Redesigning a nanobody against Bacillus subtilis YyaT

YyaT is an uncharacterized protein from Bacillus subtilis. The site considered here combines its N-terminal strand with a neighbouring helix rich in glutamate and lysine, plus a few loop residues.

The target sequence: MNIKRITTEADLHEALKIRRGVFIEEQHVSEADEFDEFDTLQEQCQHILVYHENQPVGTGRARIVGHTAKLERICILKPYRKYGLGKIIVSGLEEIMKEKGLTSYKLHGQTQAAGFYQKLGYQISSQEFMEDGIPHVLMTKEISRNIT

The starting binder, a 123-residue nanobody: DVQLVESGGGLVQPGGSLRLSCAASGRTSSIFAMGWFRQAPGKEREFIGAIFWSIGVAYYALSEKGRFTISRDNSKNTLYLQMNSLRPEDTAVYYCAADDLTISTKPGDYSYWGQGTLVTVSS

Computed backbone of the complex, before any changes:
Amino acid sequence: MNIKRITTEADLHEALKIRRGVFIEEQHVSEADEFDEFDTLQEQCQHILVYHENQPVGTGRARIVGHTAKLERICILKPYRKYGLGKIIVSGLEEIMKEKGLTSYKLHGQTQAAGFYQKLGYQISSQEFMEDGIPHVLMTKEISRNIT
Amino acid sequence: DVQLVESGGGLVQPGGSLRLSCAASGRTSSIFAMGWFRQAPGKEREFIGAIFWSIGVAYYALSEKGRFTISRDNSKNTLYLQMNSLRPEDTAVYYCAADDLTISTKPGDYSYWGQGTLVTVSS
Repeated sequence: MNIKRITTEADLHEALKIRRGVFIEEQHVSEADEFDEFDTLQEQCQHILVYHENQPVGTGRARIVGHTAKLERICILKPYRKYGLGKIIVSGLEEIMKEKGLTSYKLHGQTQAAGFYQKLGYQISSQEFMEDGIPHVLMTKEISRNIT
Repeated sequence: DVQLVESGGGLVQPGGSLRLSCAASGRTSSIFAMGWFRQAPGKEREFIGAIFWSIGVAYYALSEKGRFTISRDNSKNTLYLQMNSLRPEDTAVYYCAADDLTISTKPGDYSYWGQGTLVTVSS
């Protein structure tokens, strides 16, 4: 198992293929809603690939919104969701953004998955809302420069 | 370039504890992850665990079962391996590794390596 910070267009295309398989093909999100202008290698847009047995099987994106890192597009191909890879994707995105100096983090977590993010130090910070037909909550976290 | 220097190895009795250090110098601002590997005589390098450098979050090989702890000290650019309940089969050369882009269980994914420090566990 390994996780890799994406720095090449080829690896970005691998991440987009994973997102197509999960969000478009499995979850039926429209192509126009799934892919956007943040699918770039510009400094404010950061991407991770995770591998299982040398195969890219998961990805996540973080972007800078004001002074906050927003984590999004976190997904894993269905056969590989039982290997604990989600926490490593979240940590990898946090690592990149902490290196860039960001201490405030947020994401839209599916309500059913809130416990997963809470174990990673995120707190529920909103009422439940619907996104893509699924209940979500805003989740936030602070990562101190002095503790890690 | 990054230079890594391990220290803290030595002879220890079974059941004992030992703390290894790895001092990083050079272009340390680009480090994404650091990790510990070991190599017993006649064996391939074995993954012990790795840490995301900035956030300090570690993950471990399943075989370690909580006996080993990885940590780091930002002010000293130093990675640590705390080893407890040591057994004769823990005898190996212990290596520190680092990489700018990857955190991995595979030795070949790390760009920088120390020279190793020998740990001997025997009565």

Every structure and outcome below is computed, with nothing measured in a lab. Numbering runs sequentially along each chain and follows no antibody scheme.

At the start, the binder's CDR3 forms backbone hydrogen bonds with target Met1, Ile3 and Arg5, while CDR1 and CDR2 meet the helix around target Glu95. Each candidate adds swaps to the baseline, the best design so far.

1. The I55S/I103L variant's predicted engagement with the target intensifies slightly. Binder Ser55 gives up isoleucine's contacts with target Ser91, Glu94 and Lys98 but adds a side-chain hydrogen bond to Glu95. Binder Leu103 preserves the backbone pairing with target Ile3. The contacts leave the small gain unexplained, and both swaps enter the baseline.

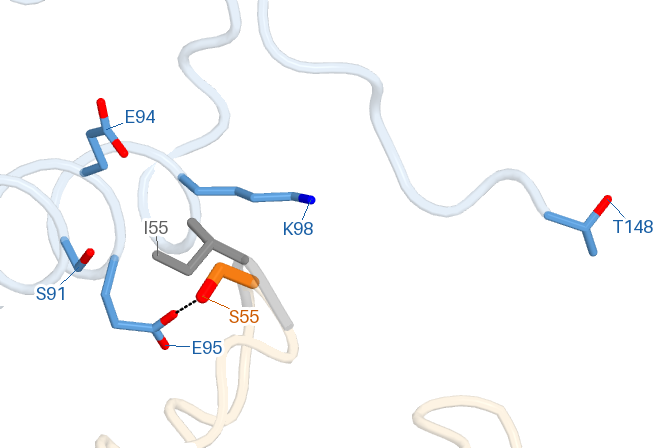
I55S beside target Ser91, Glu94, Glu95 and Lys98, with the old side chain gray, the new one orange and target residues blue. These views use one predicted model apiece and draw its polar contacts as dashes; a bond that most other predictions lack is treated as absent in the text.

2. Against the target, F32V/L101Q makes for a worse predicted binder. Binder Phe32 touches target Glu95 and Ile96, whereas the shorter valine reaches only Glu95. Binder Gln101 has no stable partner, losing leucine's hold on target Arg5 and Thr7. The whole nanobody shifts, and either swap could be responsible.

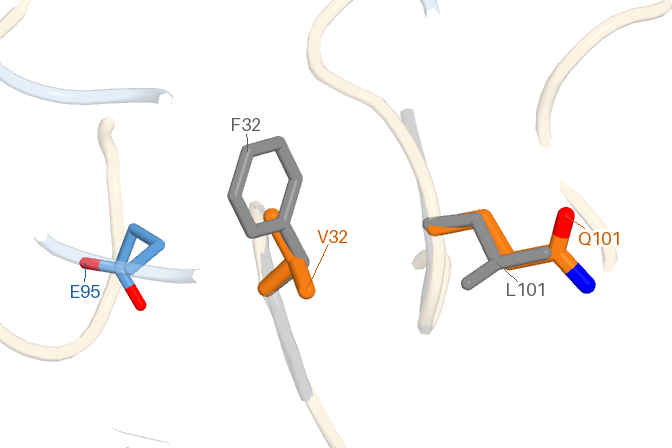
F32V/L101Q with target Glu95, the old binder overlaid on the new pose.

3. The F52L/L101F variant is expected to show far weaker binding than the baseline. Binder Phe52 spans strand and helix, and leucine loses its reach to target Ile3, Ile88 and Gly92. Binder Phe101 keeps the backbone bond to target Arg5 but no longer rests against that residue. Glycine leaves room on a helix surface, which a broad ring at binder position 52 may fill better than leucine.

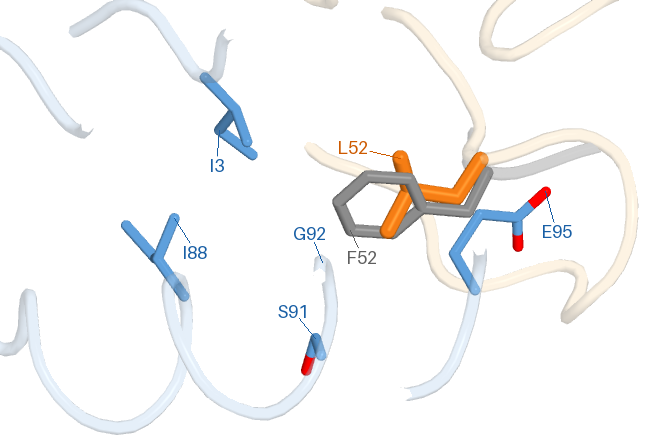
F52L among target Ile3, Ile88, Ser91, Gly92 and Glu95.

4. The Y59I/S104L/T105F variant's modelled engagement fades sharply. In the baseline, binder Tyr59 lies against target Lys87 and Ile88 and hydrogen-bonds to Ser91, while binder Ser104 and Thr105 meet target Asn2 and Met1. Each swap replaces a hydroxyl-bearing side chain with a hydrophobic one. The variant cannot be placed reliably on the target, so its contacts offer no explanation.

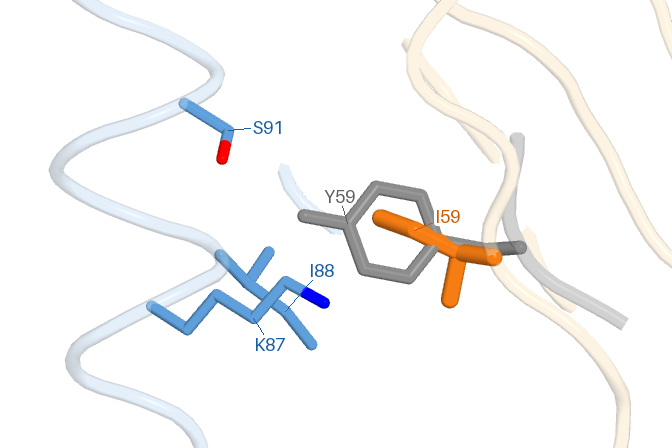
Y59I with target Lys87, Ile88 and Ser91.

5. S54R/L101S makes for a worse binder in the prediction. Binder Arg54 forms salt bridges with target Glu95 and Glu99, which serine cannot do. However, binder Ser101 loses leucine's contact with target Thr7, and binder Tyr59 lets go of target Ile88 and Ser91. Attractive new charge pairs do not guarantee a better interface overall.

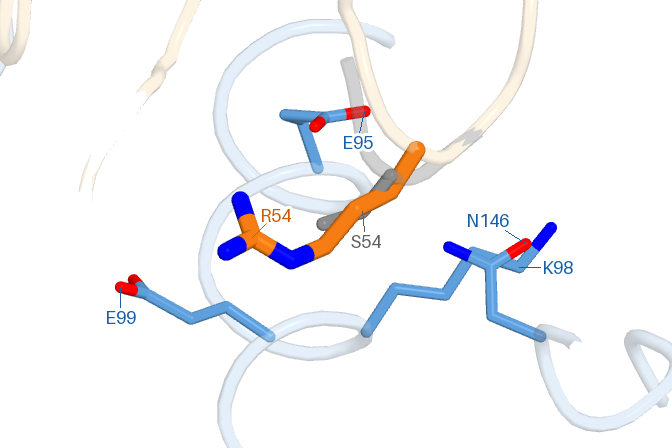
S54R near target Glu95, Lys98, Glu99 and Asn146.

6. The S54N/T105F variant is predicted to bind more weakly than the baseline. Asparagine at binder position 54 retains the hydrogen bonds to target Glu95 but loses touch with Lys98. Binder Phe105 leans on target Met1 and keeps the backbone pairing, without threonine's side-chain hydrogen bond. That missing bond may matter, as may binder Phe32 slipping off target Ile96.

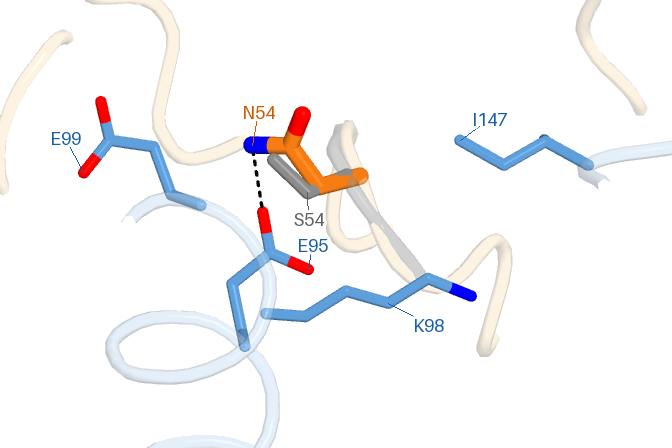
S54N near target Glu95, Lys98 and Glu99.

7. With S29K/F52M, predicted engagement falls steeply. Binder position 29 only grazes target Glu99 with either side chain. Binder Met52 still covers target Ser91, Gly92 and Glu95 but misses Ile3 and Ile88, and binder Thr105 loses its backbone pairing with target Met1. As with leucine, a nonaromatic side chain seems unable to bridge helix and strand.

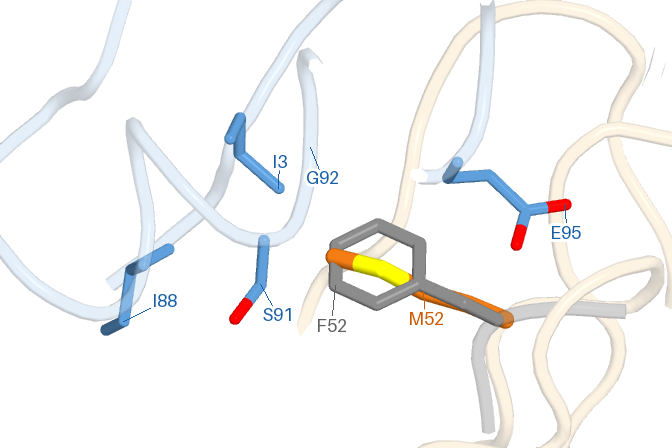
F52M among target Ile3, Ile88, Ser91, Gly92 and Glu95.

8. Against the target, S54H/V57T/T105E makes for a better predicted binder. Binder His54 keeps serine's contacts and also settles against target Glu95. Binder Glu105 preserves threonine's hydrogen bonds to target Met1 while fitting more closely against it, and binder Thr57, like valine, just brushes target Ser91. Extra packing with the hydrogen bonds intact plausibly explains the gain, though no swap is isolated. All three join the baseline.

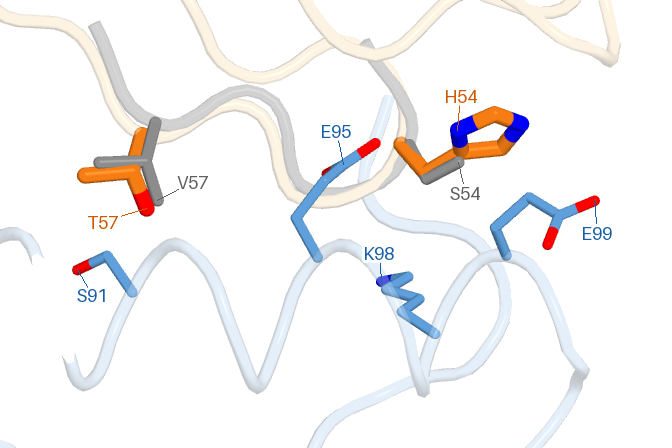
S54H/V57T with target Ser91, Glu95, Lys98 and Glu99.

9. The I31H/H54N/T102Y variant is expected to show weaker binding than the baseline. Binder position 31 stays peripheral, and the new asparagine retains histidine's partners. Binder Tyr102 gains a firmer contact with target Lys4, but binder Glu105 loses its whole grip on target Met1. The cost may therefore lie at the end of the strand, away from the swapped residues.

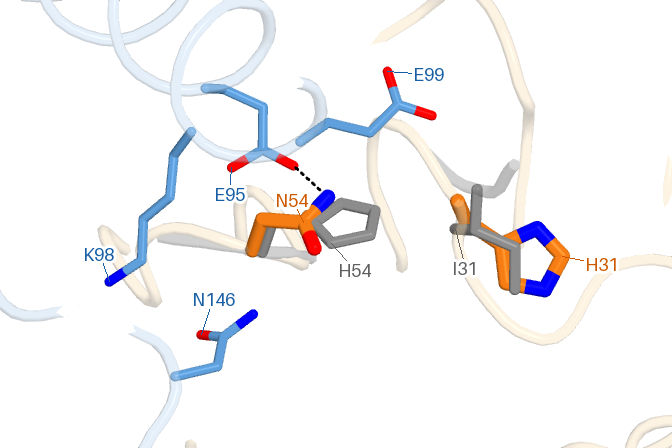
I31H/H54N with target Glu95, Lys98, Glu99 and Asn146.

10. The S55I/K106R variant's computed engagement intensifies. Restored binder Ile55 trades serine's side-chain hydrogen bond for contact with target Ser91, Glu94, Glu95 and Lys98, and the backbone of binder His54 gains a bond to that lysine. Binder Arg106 hydrogen-bonds to target Asn54 just as lysine does. Isoleucine may suit the carbon stretches of these charged helix residues, although its removal is tolerated in candidate 1 and arginine could contribute. Both swaps are carried forward.

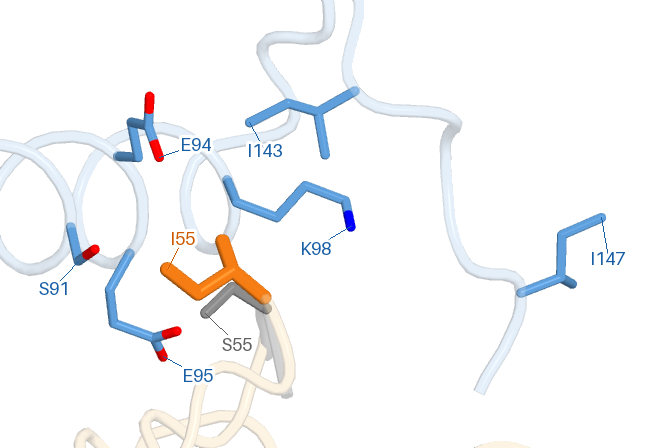
S55I beside target Ser91, Glu94, Glu95 and Lys98.

11. L101F/R106K makes for an essentially unchanged binder in the prediction. Binder Phe101 reproduces leucine's contacts with target Arg5 and Thr7, and binder Lys106 maintains the bond to target Asn54. Each replacement appears able to do its predecessor's job, and the baseline stays as it is.

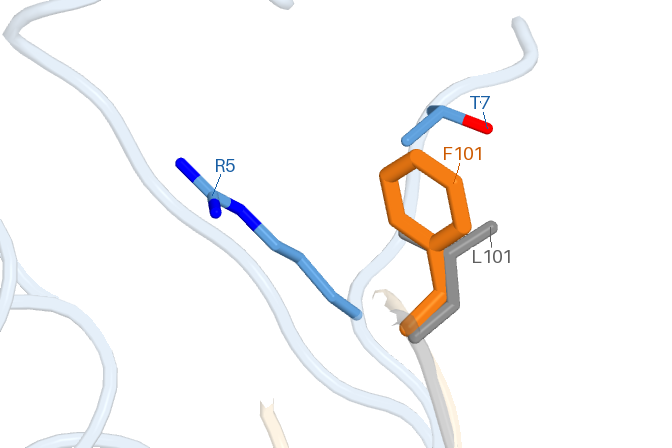
L101F beside target Arg5 and Thr7.

12. The H54S/L101F variant is predicted to bind more weakly than the baseline. Binder Phe101 again matches leucine's contacts. Binder Ser54 keeps the hydrogen bonds but lacks histidine's close fit against target Glu95 and Glu99, and binder Trp53 loses its backbone bond to target Glu95. Since L101F is tolerated in candidate 11, suspicion falls on the missing histidine ring.

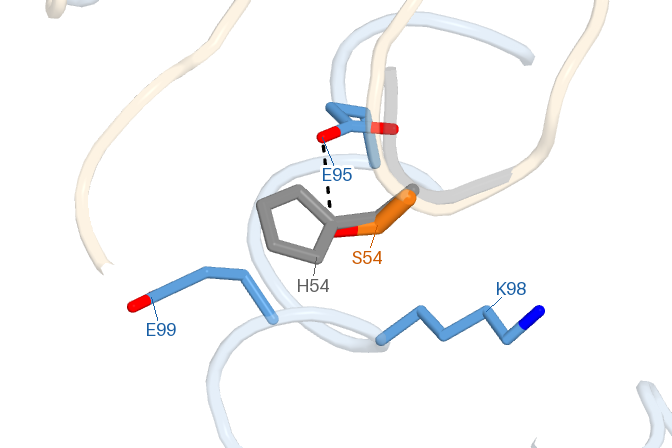
H54S near target Glu95, Lys98 and Glu99.

13. The H54S/I55E variant's modelled engagement fades. Binder Ser54 again covers less of the helix. Binder Glu55 gains a hydrogen bond to target Ser91, but sheds isoleucine's packing against Glu94 and Lys98 and puts a negative charge near Glu94. Repulsion and reduced contact could both contribute.

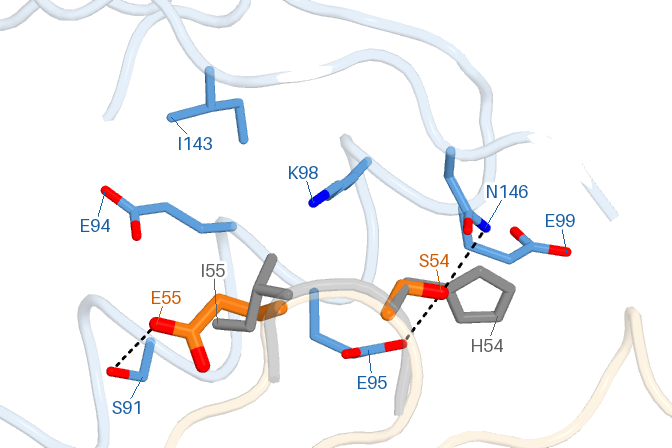
H54S/I55E with target Ser91, Glu94, Glu95, Lys98 and Glu99.

14. Against the target, T57L/L101E leaves predicted binding about the same. Binder Leu57 remains at the fringe, skimming target Lys87 and Ser91. Binder Glu101 loses leucine's packing against target Arg5 but keeps the backbone pairing and adds a hydrogen bond to Thr7. This position apparently accepts a polar side chain too. Neither swap is kept.

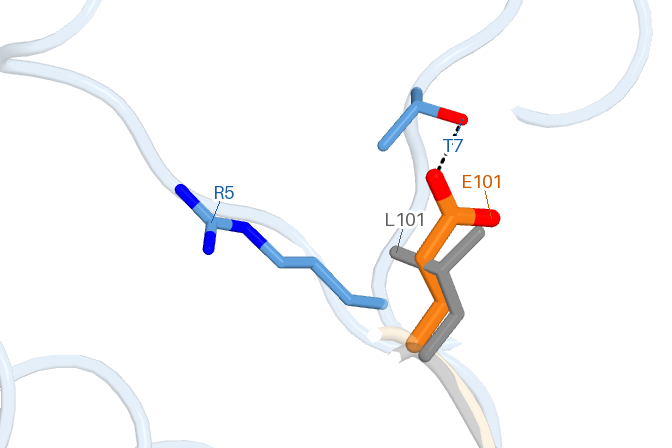
L101E beside target Arg5 and Thr7.

15. The F32H/L101Y variant is expected to show far weaker binding than the baseline. Binder Tyr101 retains leucine's contacts with target Arg5 and Thr7, while binder His32 touches target Glu95 but no longer Ile96. The smaller, more polar ring at position 32 is the likelier cause, as it seems a poor partner for that hydrophobic residue.

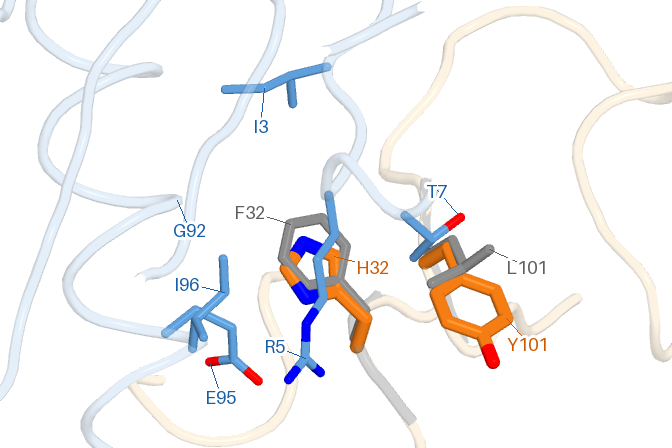
F32H/L101Y with target Arg5, Thr7, Glu95 and Ile96.

16. With F32S/R106S, predicted engagement drops sharply. Binder Ser32 hydrogen-bonds to target Arg5 and Glu99 but abandons phenylalanine's contacts with Glu95 and Ile96. Binder Ser106 loses the bond to target Asn54. The new polar contacts apparently cannot offset these losses, though the two swaps cannot be separated.

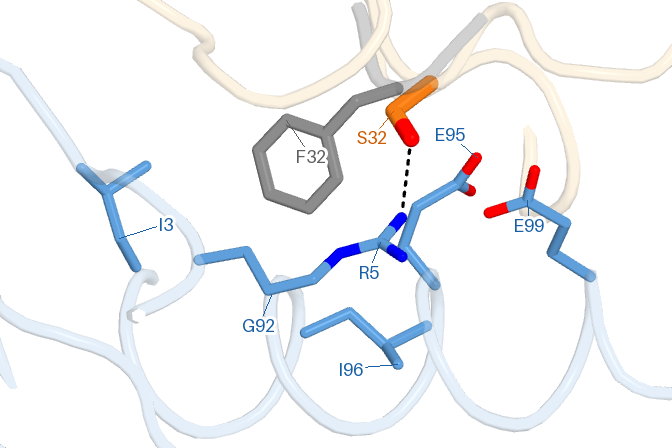
F32S among target Arg5, Glu95, Ile96 and Glu99.

The best design overall is candidate 10, which is predicted to bind far better than the starting nanobody. It carries S54H/V57T/I103L/T105E/K106R, with position 55 back at its original isoleucine.

The final sequence: DVQLVESGGGLVQPGGSLRLSCAASGRTSSIFAMGWFRQAPGKEREFIGAIFWHIGTAYYALSEKGRFTISRDNSKNTLYLQMNSLRPEDTAVYYCAADDLTLSERPGDYSYWGQGTLVTVSS

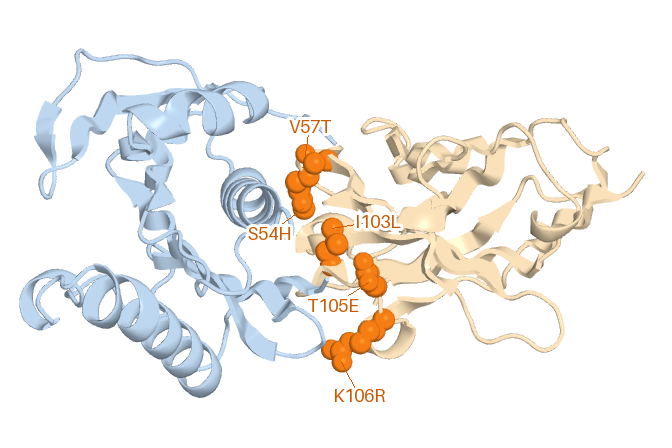
The whole final complex, with the target pale blue, the binder pale orange and side chains that differ from the start as orange spheres.

On YyaT's helix, the predictions favor phenylalanine at binder positions 32 and 52, the first reaching target Ile96 and the second bridging target Ile3 and the surface around Gly92. Every candidate replacing either ring fares worse, though always alongside another swap. Binder His54 and Ile55 are the preferred pair around target Glu95, combining hydrogen bonds with close packing, while binder Tyr59 offers a ring and a hydroxyl to target Lys87, Ile88 and Ser91.

Along the strand, the predictions favor intact backbone pairing from binder positions 101, 103 and 105 to target Arg5, Ile3 and Met1. The best design uses leucine, leucine and glutamate there, although position 101 can also take phenylalanine or glutamate. Binder position 106 appears to suit a long hydrogen-bond donor, arginine or lysine, that reaches target Asn54. The swaps to avoid are those that shrink the aromatic contacts, place an acid beside target Glu94, or loosen the hold on target Met1.